The starting design is a 70-residue minibinder that lays its second and third helices against a mostly helical face of a bacterial ABM domain-containing protein.

Target sequence: MHARVVTVQIRPGKMSGAVLIYRDAVLPLLERQKGFSGARLLTDLSTGRGLLLTLWESEADMRAVEASGVFQEEIARFQPVLGAPPSRDYYEVSVSSQAGRWA

Starting binder: MTAEERHRRLKALVERALSAGKISAERAREISDFFDDLQAEHEPGDEPTPSDDQLYDIWERKLIAALERQ

Here is the predicted structure of the unmutated complex.
Amino acid sequence: MHARVVTVQIRPGKMSGAVLIYRDAVLPLLERQKGFSGARLLTDLSTGRGLLLTLWESEADMRAVEASGVFQEEIARFQPVLGAPPSRDYYEVSVSSQAGRWA
Amino acid sequence: MTAEERHRRLKALVERALSAGKISAERAREISDFFDDLQAEHEPGDEPTPSDDQLYDIWERKLIAALERQ
Repeated sequence: MHARVVTVQIRPGKMSGAVLIYRDAVLPLLERQKGFSGARLLTDLSTGRGLLLTLWESEADMRAVEASGVFQEEIARFQPVLGAPPSRDYYEVSVSSQAGRWA
Repeated sequence: MTAEERHRRLKALVERALSAGKISAERAREISDFFDDLQAEHEPGDEPTPSDDQLYDIWERKLIAALERQ
């Protein structure tokens, strides 16, 4: 499993718009991509910082999506709320866990 | 089409979808508030940016699809 992390800076007063765009316009775009395995939008209202975490079943699936132009489409949809150019970083998921359950 | 005209069309679709019971009042406020904020950054007669046009297209399609459902 692999992760792409997009770091964004959201303009003052625009965080609720960023959440709406992500939920309604960006997440559906990502969910249609081969190998999509999950997503989280993390936000810090005090700084305006956001982290868009996207999980992929394989590195190949992630690289195919990155080559497809989907990221550019994601960022185009965020443009009205962005306060700075976004950045991307890539990771292998080396450890993951689920919330504990008792059998 | 001007930014103002796009904004009016989107707002009319929101009101139609709300009146037809296809979206909730909370959903209608959420969409309306976002596009009100988007329009507030424009002067009368401005054209929408390419990003603005894309967002209008996305939500207009969602609202039209909602109105067409049984």

Every structure and outcome here comes from computation, with nothing measured at the bench.

Binder F34 and W59 cover a hydrophobic patch around target L20 and I21, while binder L38, L55 and I58 extend the packing over target A25, R77 and P80. Polar contacts surround this core. Each candidate is made from the template, meaning the best design so far, and judged against it. Mutations always refer to the binder.

Introducing E41D+K62E is predicted to lower binding sharply. The shorter D41 keeps the salt bridges to target R11 and K14, and binder D37 gains one to K14. However, E62 loses the lysine's packing and backbone hydrogen bond with target D24. That loss is the likelier cause, although the two mutations are not separated.

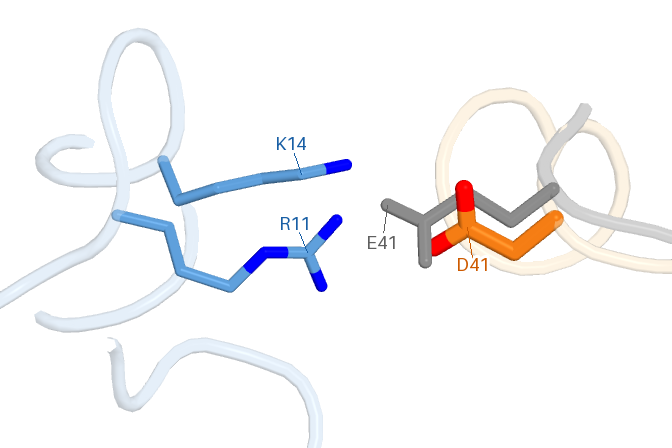
E41D beside target R11 and K14, with the old side chain gray, the new one orange and target residues blue. The close-ups each come from a single predicted structure, whose polar contacts are dashed; the discussion ignores those that don't recur across predictions.

In a word, the prediction for E41G is worse, and by a wide margin. Glycine removes the helix 2 carboxylate that pairs with target R11 and K14, and may also destabilize the helix. No reliable pose emerges, so both explanations are inferences.

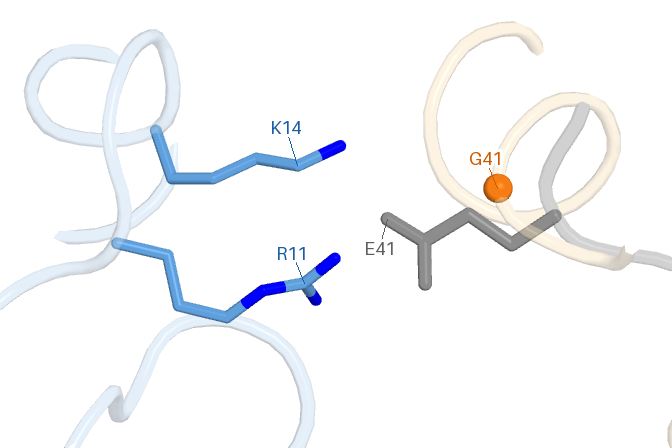
E41G laid onto the template's pose, near target R11 and K14.

Grafting D52Y+W59R onto the template greatly loosens its modelled grip. Binder D52 only grazes target P80, whereas W59, on helix 3, spreads over target L20, I21, D24 and A25. The candidate cannot be placed with confidence. Trading a central aromatic ring for a charge seems the greater insult, but Y52 may contribute.

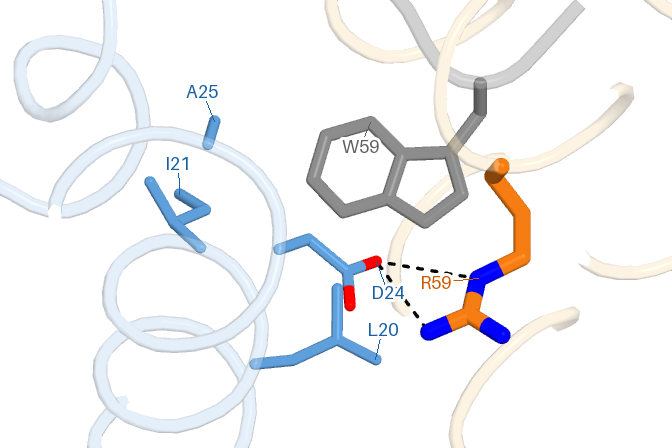
W59R with target L20, I21, D24 and A25.

Introducing S51L+L55F is expected to weaken binding severely. On the template's helix 3, S51 hydrogen-bonds to the backbone of target A76, and L55 rests against target R77 and P80. Leucine lacks serine's hydroxyl and phenylalanine may crowd the site, though the new pose is too uncertain to tell which matters.

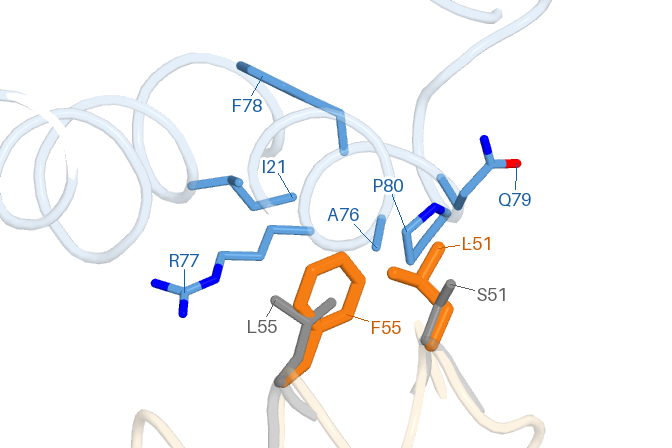
S51L+L55F laid onto the template's pose, near target I21, A76, R77 and P80.

The computed verdict on E30A+L55Y is far worse. Alanine gives up binder E30's salt bridge to target R23 and has less to offer target L20, while tyrosine puts another bulky ring at position 55. Either could be responsible, and there is no dependable pose to consult.

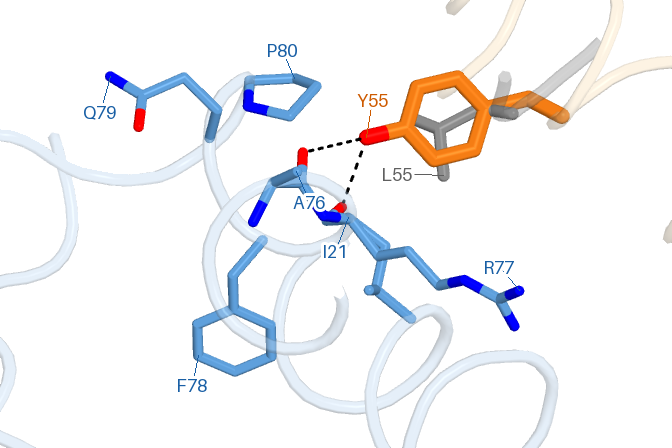
L55Y near target I21, A76, R77 and P80.

Putting E41K into the template loosens its predicted hold drastically. A positive side chain replaces the acid facing target R11 and K14, and the binder's placement becomes uncertain. Repulsion is plausible, but since glycine also fares badly, losing the salt bridges may be enough.

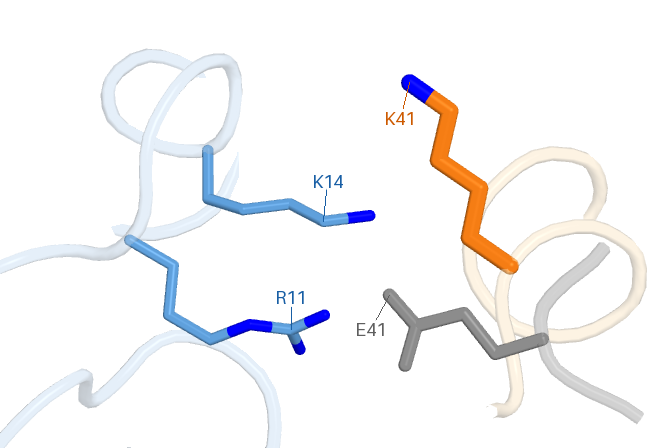
E41K laid onto the template's pose, beside target R11 and K14.

Introducing D52E is predicted to raise binding. This helix 3 residue only brushes target P80, both before and after gaining a methylene group, so the contacts do not explain the improvement. D52E is carried forward in the template.

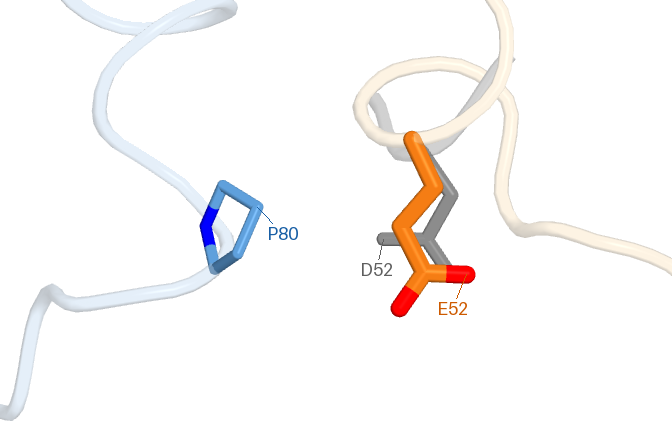
D52E beside target P80.

Summed up in a word, S51E+Q54E is neutral in the prediction. Binder E51 gives up the backbone hydrogen bond to target A76 and the contact with P80, lying against A76 and Q79 instead. Binder position 54 goes from glancing contacts to a salt bridge with target R77. Gains and losses may cancel, and the template stays as it is.

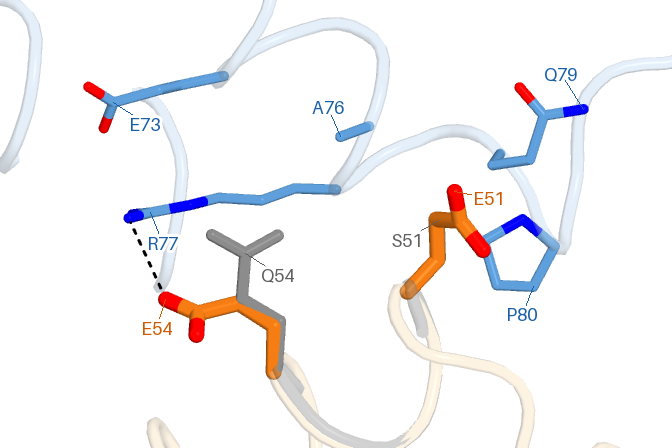
S51E+Q54E with target E73, A76, R77, Q79 and P80.

Grafting I58Y onto the template slackens its computed grip greatly. The isoleucine on helix 3 sits against target A25 and R77. Tyrosine keeps A25 but leaves R77, and hydrogen-bonds to the backbone of target D24. Meanwhile, binder S51 and K62 lose their backbone hydrogen bonds to the target, and binder E30 comes off target L20. The larger ring appears to win its bond by unsettling the wider interface.

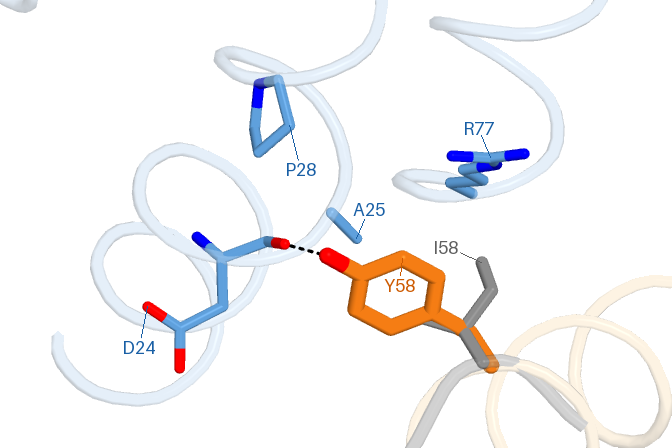
I58Y with target D24, A25, P28 and R77.

Introducing E30W is expected to cut binding steeply. Tryptophan lies across target V19, L20 and R23, but cannot replace the glutamate's salt bridge to R23. This suggests that charge pairing is worth more here than added hydrophobic surface, consistent with the earlier candidate containing E30A.

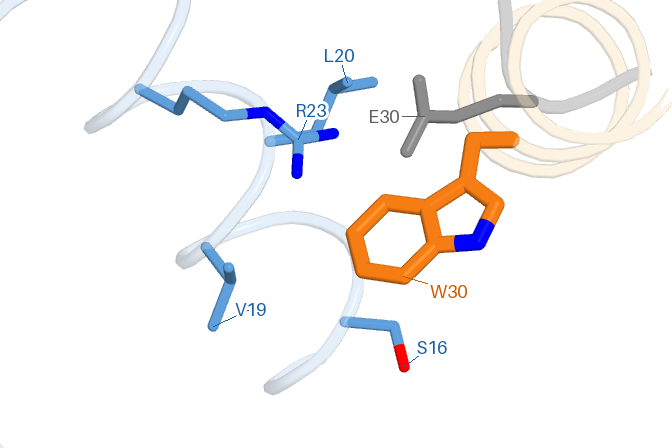
E30W with target S16, V19, L20 and R23.

For F34M, the prediction comes down to much worse. Methionine touches the same target residues as phenylalanine, G17, L20 and I21, but binder L38, one turn along helix 2, loses target P80. A flat, rigid ring probably fills this surface and seats the helix better than a flexible chain does.

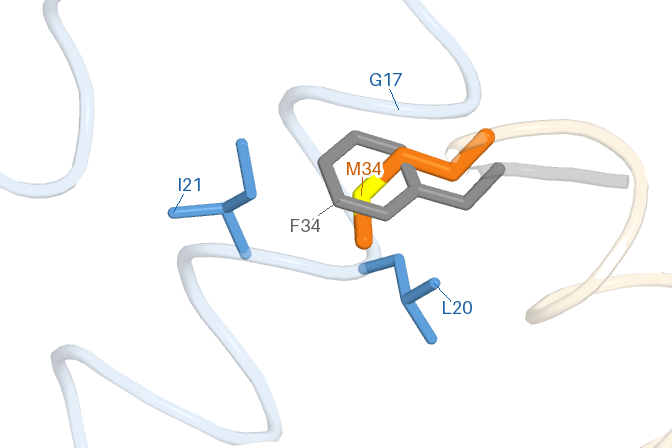
F34M against target G17, L20 and I21.

Adding R27Y+A65R to the template tightens its modelled grip. Binder R27, on helix 2, forms a salt bridge with target D24 but also sits near the positive target R23. Tyrosine hydrogen-bonds to D24 without that like-charge encounter. Position 65, on helix 3, makes no lasting target contact in either form, so R27Y offers the readier explanation, though it is never tested alone. Both mutations join D52E in the template.

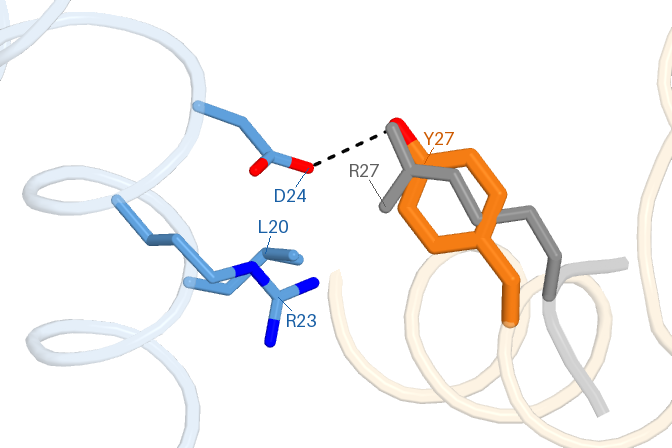
R27Y with target L20, R23 and D24.

Introducing F34Q+K62N is predicted to lower binding. The polar Q34 still meets target G17 and L20 but loses I21, while the short N62 hardly reaches target D24 and drops the backbone hydrogen bond. Both helices give up contact, and either loss could account for the decline.

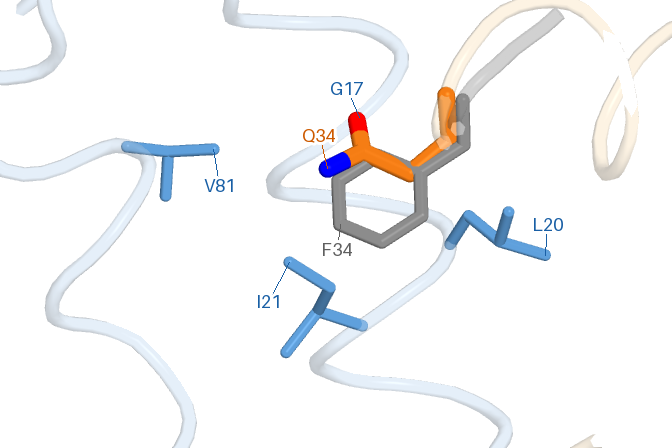
F34Q with target G17, L20, I21 and V81.

In brief, F34D+L55E is computed to be far worse. In the template, both original side chains touch target I21, with F34 also covering target G17 and L20, and L55 target R77 and P80. The candidate finds no trustworthy pose, plausibly because burying carboxylates on this largely nonpolar surface is costly.

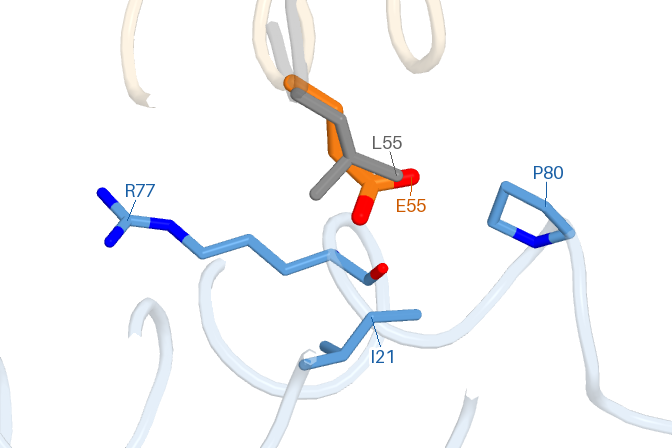
L55E laid onto the template's pose, near target I21, R77 and P80.

Grafting P44E+S51E onto the template leaves its predicted grip about the same. Binder position 44 lies in a loop and has no persistent target contact either way. E51 exchanges the serine's hydrogen bond for packing along target A76, Q79 and P80, and binder L55 slips off target I21. Glutamate again seems tolerated at 51, but neither mutation is kept.

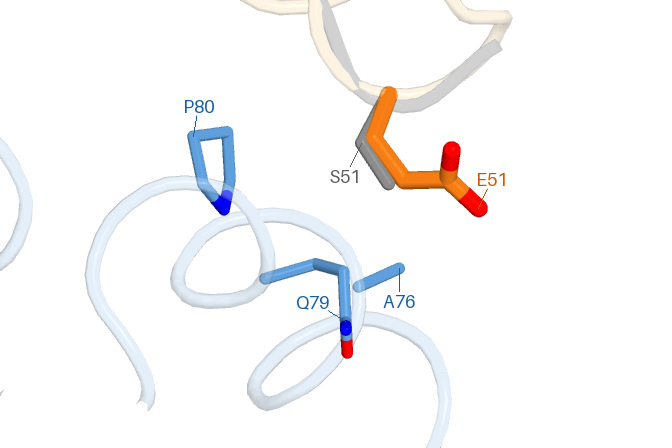
S51E with target A76, Q79 and P80.

Introducing E41Q+K62R is expected to reduce binding. Binder Q41 has only a hydrogen bond to target R11 in place of the salt bridges to R11 and K14. Binder R62 swaps the backbone hydrogen bond to target D24 for a salt bridge. Elsewhere, binder D37 pairs with target K14 and binder W59 hydrogen-bonds to D24, yet these gains apparently do not repay the losses.

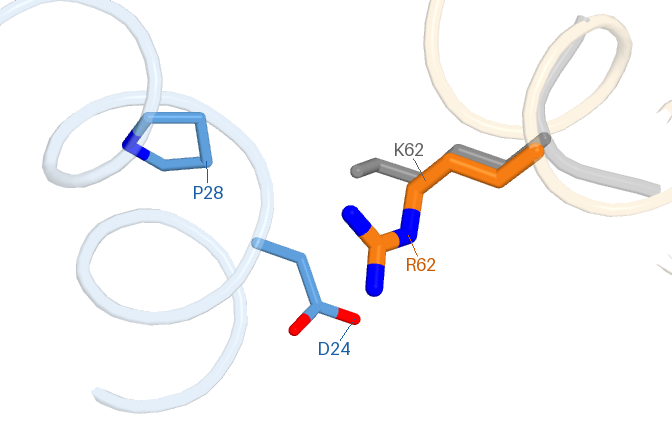
K62R with target D24 and P28.

The one-word prediction for D37Y is worse, and greatly so. Aspartate and tyrosine alike only skim target K14 from helix 2, and binder L55 loses target I21. That same loss occurs in a neutral candidate, so the contacts explain little. Removing a negative charge near K14 is one possible cause.

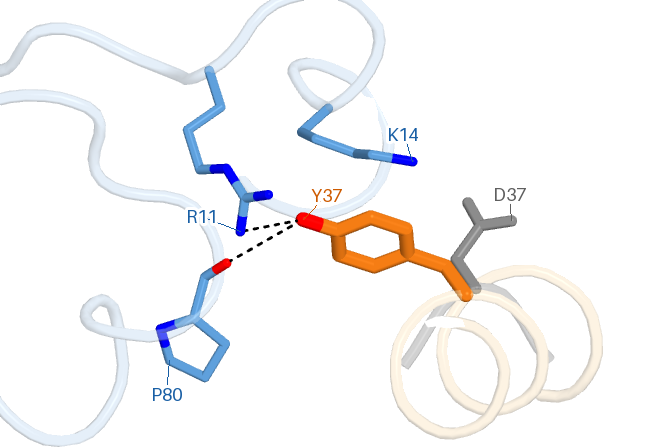
D37Y with target R11, K14 and P80.

The best design overall carries R27Y+D52E+A65R. It has a confidently modelled interface and is predicted to bind far better than the start.

Final binder: MTAEERHRRLKALVERALSAGKISAEYAREISDFFDDLQAEHEPGDEPTPSEDQLYDIWERKLIRALERQ

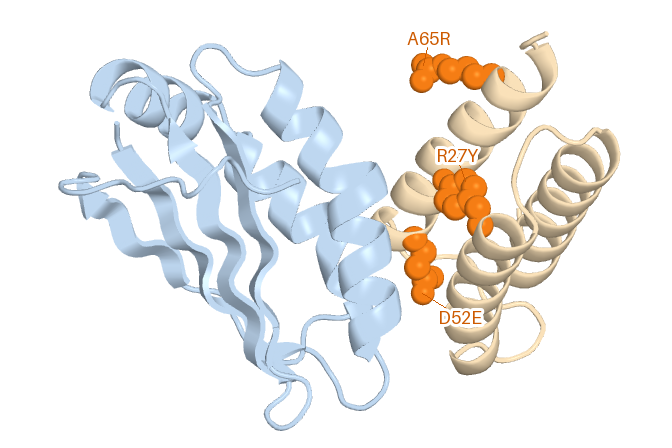
The whole final complex, with the target pale blue, the binder pale orange and the side chains of R27Y+D52E+A65R as orange spheres.

The predictions favor a closely fitted hydrophobic core against this target: aromatic binder F34 and W59 over target L20 and I21, with aliphatic binder L38, L55 and I58 alongside. Around it they favor glutamate at binder 30 for target R23, glutamate at 41 for target R11 and K14, and aspartate over tyrosine at 37. Target D24 appears best served by an uncharged hydrogen-bonding tyrosine at binder 27 and a lysine at 62 that reaches its backbone. The evidence for positions 27, 55, 59 and 62 comes only from paired mutations, and that for L38 only from the structure. At the binder's edge, 52 prefers glutamate to aspartate for unclear reasons, and 51 accepts serine or glutamate.

The changes to avoid, by these predictions, are charges in the core, loss of the ring at 34, bulky aromatics at 55 or 58, and removal of the helix 2 acids that face the target's basic residues.